# Side-chain replacements in a nanobody against a dipteran rhodanese domain

The binder covered a largely helical surface of a rhodanese domain-containing protein from Diptera. Exposed leucines lay among lysines and a glutamate there, and a short loop beside the helices presented another leucine and an aspartate.

Target sequence: MVTENIHIPVIRENSINAGSNDVIDLTKFVTYEEIKELPSYPAKMLIDVREPKELEETGRIPTSINIPLKQVAEKLSLDFSSDNFKTLFQREKPTVDTEIIFYCKIGARSQSATDLCYKLGYKNVKNYKGSWMEWAEKEGLKK

Starting nanobody (VHH): EVQLVESGGGVVQPGGSLRLSCVASRIDISILIIAWYRQTPGNQRDWLATITDSGIISYADSVKGRFTVSRDNAKNTVYLQMNSLRPEDTALYYCRDLIRRYWGQGTLVTVSS

The predicted pose of the binder on its target:
Amino acid sequence: MVTENIHIPVIRENSINAGSNDVIDLTKFVTYEEIKELPSYPAKMLIDVREPKELEETGRIPTSINIPLKQVAEKLSLDFSSDNFKTLFQREKPTVDTEIIFYCKIGARSQSATDLCYKLGYKNVKNYKGSWMEWAEKEGLKK
Amino acid sequence: EVQLVESGGGVVQPGGSLRLSCVASRIDISILIIAWYRQTPGNQRDWLATITDSGIISYADSVKGRFTVSRDNAKNTVYLQMNSLRPEDTALYYCRDLIRRYWGQGTLVTVSS
């Protein structure tokens, strides 16, 4: 059962922590159904943070671009050239208000990317926690 | 007023090594996302390497295998260890906090035969 994660911030949002330097982690999750509808929402950006060889082996989720986790800080830095981004990914560079959704194989690397992207100044960042494993199962694809 | 100050540049022969330092003041370096860049006259700054606050490290292909980034939180410093230096590595080297986006003055590395 996929939980509607826009309305239910998960365990990372913690009641535990309200100190002056603390960022309350309000990670928002997206569902398989939201991911399946992405072709109808070209302003949203889906980013696969797996290594390219993984995509060669399994395929990728439609609309996604590939930015391996190790490259996220540099490629999504606000200083990274919009022209270079467009050349590399064939997509306009996202603005800080763009809805950005990360996925990986199982949701762990994409959570790291979500946290990092938020620190870089992006305000609307989400994790498809089910990631490739859920997508492949529901689409009948090779995992 | 947060500052990053680069040091450790100098003149070396090809094949030599240098270690550059990026020292943070008035902020804990462990919460920063630090990248190294270099610039030759008349050119844009080239990205070389990044170390995130969580320790994820990445390198540009041009320096992978020769340069190593590390962080010493006790000294509030990020290092760039440069080995097997070549004349084309001659440049002004900068560290930068990718969150706050300030540039320092840089430290000059000259690799001369």
């Amino acid at each position: 059962m996929v939980t509607e994660n826009i309305h239910i911030p998960v365990i990372r949002e913690n009641s535990i922590n309200a100190g002056s330097n603390d960022v309350i982690d309000l990670t928002k999750f997206v569902t398989y159904e939201e991911i399946k509808e992405l072709p109808s929402y070209p302003a949203k950006m889906l980013i696969d943070v797996r290594e390219p060889k993984e995509l060669e082996e399994t395929g990728r989720i439609p609309t996604s671009i590939n930015i391996p986790l190790k490259q996220v800080a540099e490629k999504l830095s606000l200083d990274f050239s919009s022209d270079n981004f467009k050349t590399l990914f064939q997509r306009e560079k996202p603005t800080v208000d763009t809805e950005i959704i990360f996925y990986c194989k199982i949701g762990a690397r994409s959570q790291s990317a979500t946290d990092l992207c938020y620190k870089l100044g992006y305000k609307n960042v989400k994790n498809y926690k089910g990631s490739w494993m859920e997508w492949a199962e529901k689409e009948g694809l090779k995992k | 007023e947060v500052q990053l100050v680069e040091s450790g540049g100098g003149v070396v022969q090809p094949g030599g090594s240098l270690r550059l330092s990026c020292v943070a003041s008035r902020i804990d370096i462990s919460i920063l996302i630090i990248a190294w860049y270099r610039q030759t006259p008349g050119n844009q700054r080239d990205w070389l390497a990044t170390i995130t606050d969580s320790g994820i490290i990445s390198y540009a292909d041009s320096v992978k295998g020769r340069f190593t980034v590390s962080r010493d939180n006790a000294k509030n410093t990020v290092y760039l260890q440069m080995n097997s230096l070549r004349p084309e590595d001659t440049a002004l080297y900068y560290c930068r906090d990718l969150i706050r986006r300030y540039w320092g003055q840089g430290t000059l590395v000259t690799v001369s035969s």

Residues are numbered sequentially along each chain, without an antibody numbering scheme. The structures and all effects on binding were a model's predictions, plausible perhaps, but never measured.

In the starting complex, binder I33 (CDR1) and T52 (CDR2) rested against target L116. Elsewhere in CDR2, D53 formed a salt bridge with target K119, I56 lay against target L69 and K70, and S58 hydrogen-bonded to the K70 backbone. Framework W47 met target E74. From CDR3, R96 and R101 both paired with target D79, and R101 also leaned on target L78. Each mutant was compared with the working design, the best one up to that point.

## 1. I33->A

Replacing binder I33 with alanine had a strongly negative predicted effect. The isoleucine had lain against target L116, and the mutant could not be placed on the target with confidence. A methyl group was probably too small to maintain that hydrophobic contact.

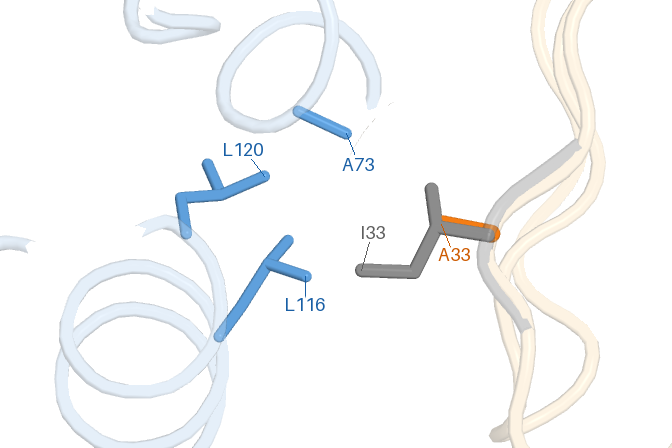
I33->A laid onto the earlier pose near target A73, L116 and L120, with the old side chain gray, the new one orange and target residues blue. These views use one predicted model apiece and draw its polar contacts as dashes; the text goes by what most predictions agree on, which may be fewer bonds.

## 2. L98->I

With L98->I in CDR3, predicted binding was much weaker. The leucine had only grazed target A73, S77 and L120, yet its isomer left no reliable pose. Branching closer to the backbone may have suited the loop poorly, but such light contacts did not explain so large a loss.

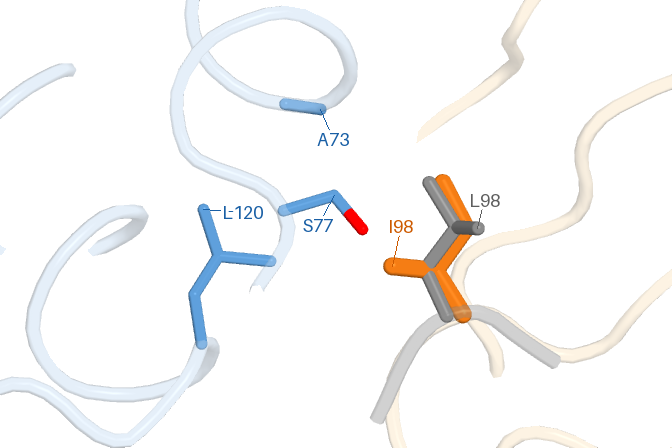
L98->I with target A73, S77 and L120.

## 3. D53->E

The modelled interaction got weaker when binder D53 became glutamate. E53 kept both the packing and the salt bridge with target K119, but the pose shifted. The extra methylene presumably made the binder move to accommodate the same charge pair.

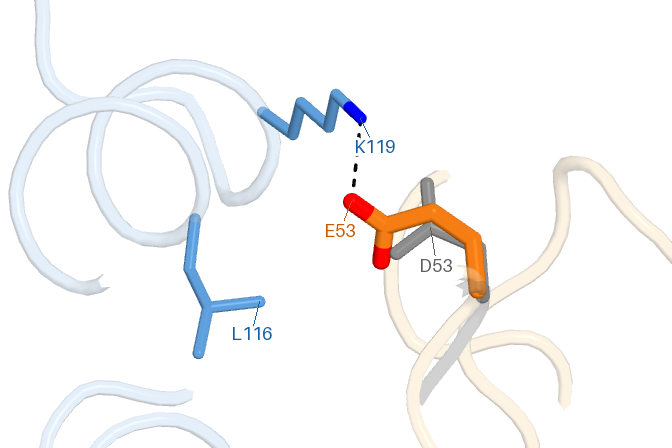
D53->E beside target L116 and K119.

## 4. L98->F

The L98->F mutant was predicted to bind far more weakly. Where leucine had brushed target A73, S77 and L120, phenylalanine gave no dependable pose. The ring may have been hard to accommodate among the surrounding residues of this design.

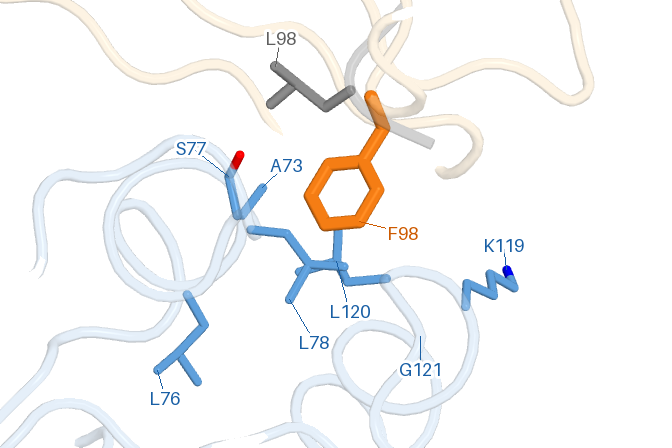
L98->F laid onto the earlier pose, among target A73, L76, S77, L78, K119, L120 and G121.

## 5. L98->G

For L98->G, the predicted effect was sharply negative. The light contacts with target A73, S77 and L120 gave way to an uncertain placement of the whole binder. Glycine removes hydrophobic surface and frees the backbone, and either could have unsettled CDR3.

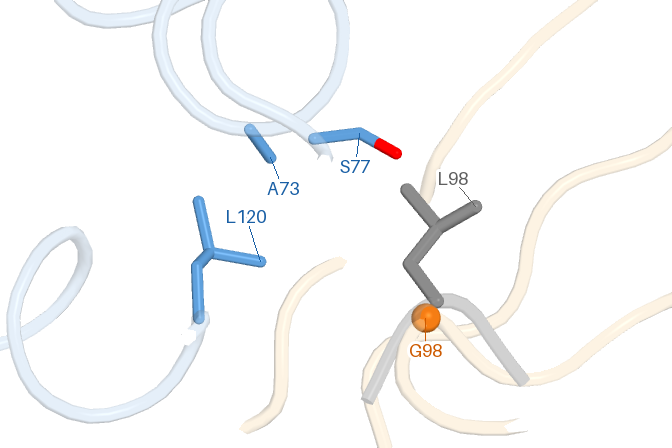
L98->G laid onto the earlier pose, near target A73, S77 and L120.

## 6. I33->L

Predicted binding was weaker with I33->L. The leucine still met target L116 and now reached L120, while the pose shifted and binder L98 settled against target A73. The added contacts therefore brought no net benefit. Taken with the alanine mutant, this suggested that both the size and the shape of isoleucine mattered.

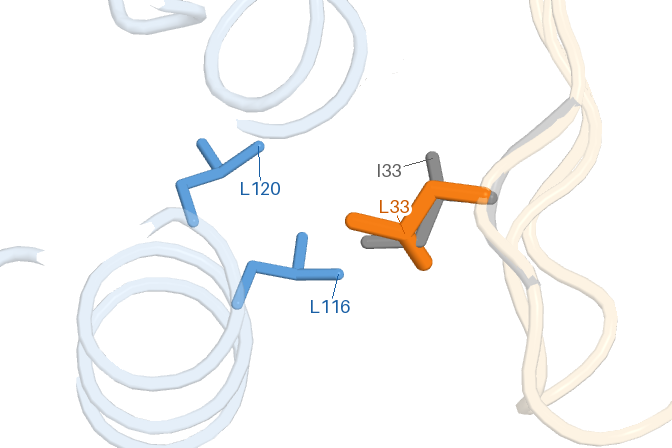
I33->L with target L116 and L120, the old binder laid onto the new pose.

## 7. I57->V and R101->Q

Combining I57->V in CDR2 with R101->Q in CDR3 made the modelled interaction much weaker, and no trustworthy pose emerged. Binder I57 had been at the fringe of target K70, whereas R101 had lain against L78 and paired with D79. Neutral glutamine cannot form that salt bridge, which made it a natural suspect, but the two replacements were not separated.

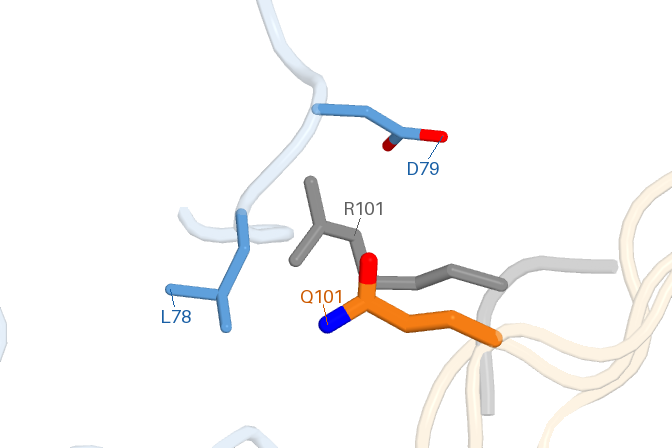
R101->Q beside target L78 and D79.

## 8. R96->H

With R96->H in CDR3, the nanobody was predicted to bind more tightly. The salt bridge to target D79 became a hydrogen bond, with the histidine still lying against the aspartate, and binder L98 closed onto target A73. Since R101 already offered D79 a positive charge, a compact hydrogen-bonding partner may have fitted better than another arginine. This mutant became the working design.

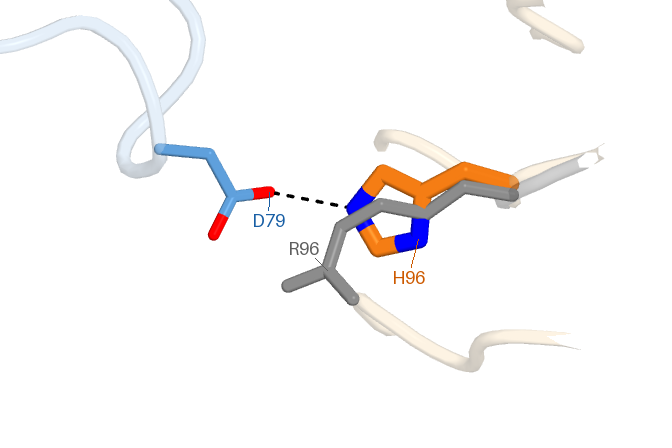
R96->H beside target D79.

## 9. I57->L

The replacement I57->L left predicted binding essentially unchanged. Both side chains only skimmed target K70, consistent with a position at the margin of the interface. The working design kept I57.

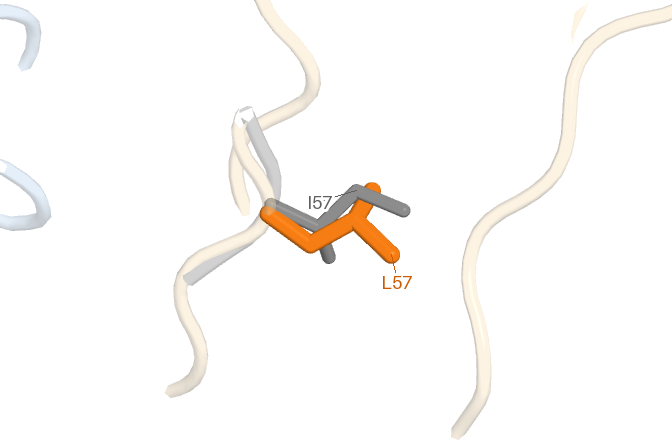
I57->L with the old binder laid onto the new pose and no target residue near enough to draw.

## 10. I31->T and I57->L

Together, I31->T in CDR1 and I57->L had a neutral predicted effect. Binder position 31 made no consistent target contact as either isoleucine or the more polar threonine, and L57 again just brushed target K70. Neither replacement was kept.

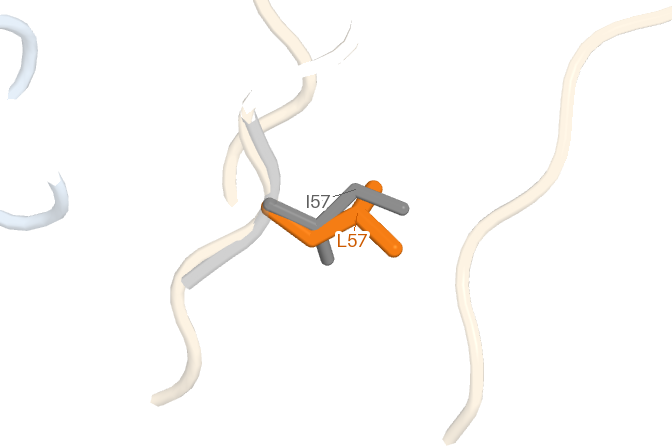
I57->L, with no target residue close enough to show.

## 11. I57->L and L98->F

The modelled interaction stayed about the same with I57->L and L98->F. Binder L98 had by now been resting against target A73 and S77, and phenylalanine kept those contacts and extended to E74. Position 57 remained peripheral to target K70.

The same ring had been very costly in mutant 4. Here it came with H96 and L57, so its tolerance apparently depended on context, perhaps on the smaller residue at nearby position 96. The working design was unchanged.

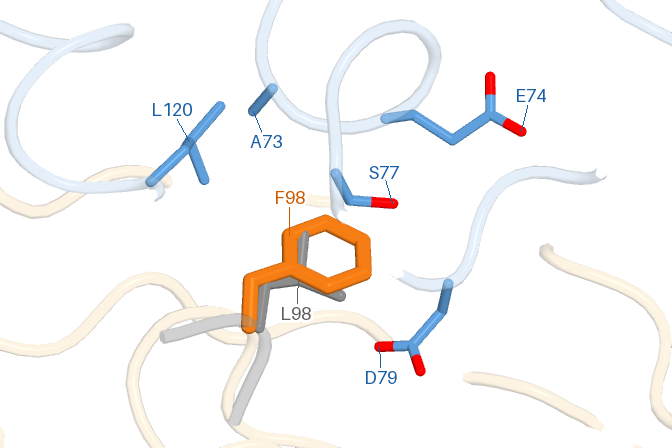
L98->F with target A73, E74, S77, D79 and L120, the old binder laid onto the new pose.

## 12. D53->N and I57->V

The mutant carrying D53->N and I57->V was predicted to bind much more weakly. Asparagine still lay against target K119 but lost the salt bridge, while valine, like isoleucine, scarcely reached target K70. The missing charge was the likelier cause. However, both mutants containing V57 fared badly, so a contribution from valine could not be excluded.

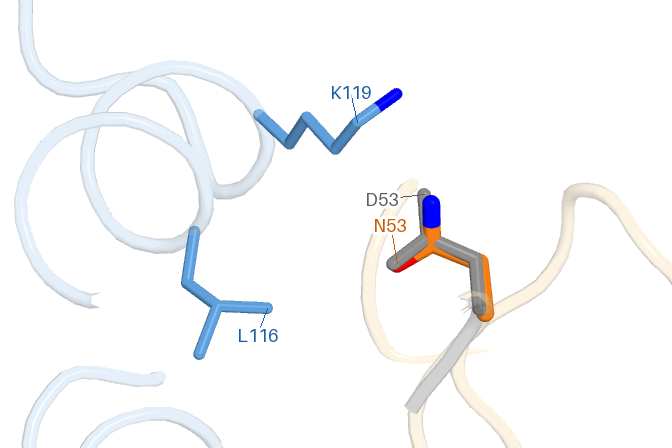
D53->N beside target L116 and K119.

## 13. R100->N

The predicted effect of R100->N in CDR3 was positive. Neither residue touched the target consistently, so the contacts offered no explanation. A change in loop conformation, or less positive charge near the target's lysines, was conceivable. N100 joined H96 in the working design.

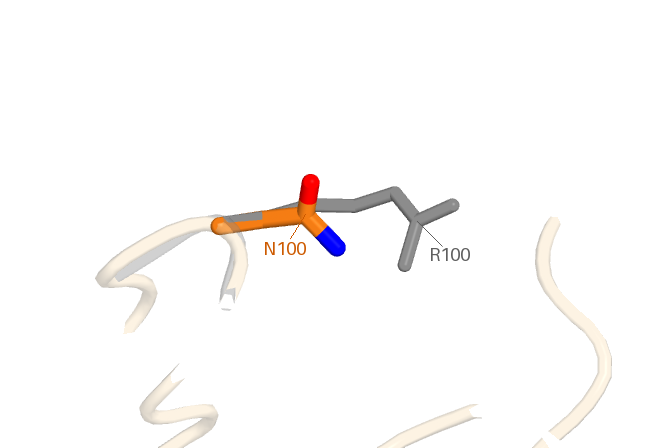
R100->N, with no target residue within drawing range.

## 14. I57->L and S58->G

Predicted binding was stronger with I57->L and S58->G in CDR2. Serine had lain against target K70 and hydrogen-bonded to its backbone, whereas glycine hardly touched it. Position 57 kept its glancing contact with K70.

Because I57->L had been neutral in an earlier background, glycine was the more probable source of the gain, although it was never tried alone. Extra room or backbone freedom may have outweighed the lost hydrogen bond. Both replacements were carried forward.

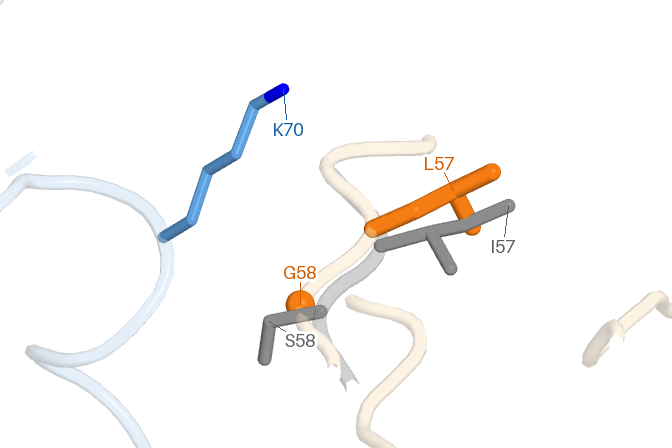
S58->G and I57->L beside target K70.

## 15. G58->K

After G58->K, the modelled interaction became far weaker. Glycine had sat just within reach of target K70, and with lysine the binder had no convincing pose. A long, positive side chain could have crowded this spot and repelled K70. The working design retained G58.

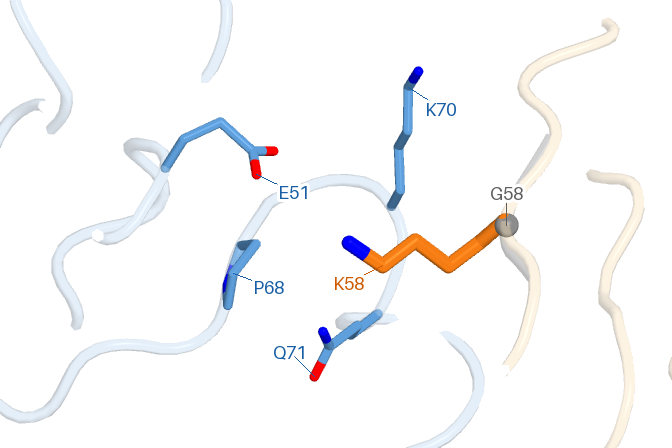
G58->K laid onto the earlier pose, near target E51, P68, K70 and Q71.

## The final design

The best design was mutant 14, which carried I57->L, S58->G, R96->H and R100->N. It was predicted to bind far more tightly than the starting nanobody, and its interface was modelled with confidence.

Final sequence: EVQLVESGGGVVQPGGSLRLSCVASRIDISILIIAWYRQTPGNQRDWLATITDSGILGYADSVKGRFTVSRDNAKNTVYLQMNSLRPEDTALYYCHDLINRYWGQGTLVTVSS

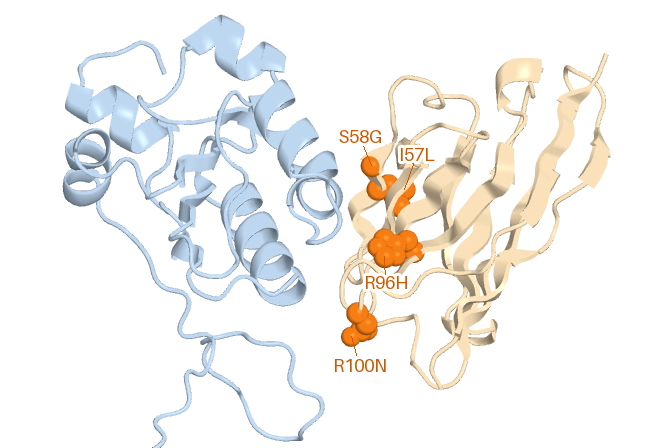
The final complex, with the target pale blue, the binder pale orange and side chains that differ from the start as orange spheres.

## What this target wants from a binder

The predictions favored hydrophobic cover for the helical surface. Binder I33 and T52 covered target L116, I56 met L69 and K70, W47 met E74, L98 met A73 and S77, and I99 lay against K119. Of these, only positions 33 and 98 were varied. Isoleucine did best at 33, and leucine was the dependable choice at 98, where phenylalanine was tolerated in only one background.

At the charged sites, the models favored a short acid at binder position 53, facing target K119. For target D79, they favored a hydrogen-bonding histidine at 96 alongside R101, which supplied a salt bridge and covered L78. The evidence for needing the charges at 53 and 101 came from double mutants and was less secure. Glycine at 58, accompanied by L57, suited the space beside target K70, and asparagine was preferred to arginine at 100 for reasons that remained unclear.

The predictions argued against shrinking or reshaping I33, putting isoleucine or glycine at 98, lengthening D53, neutralizing D53 or R101, and placing a lysine at 58, next to target K70.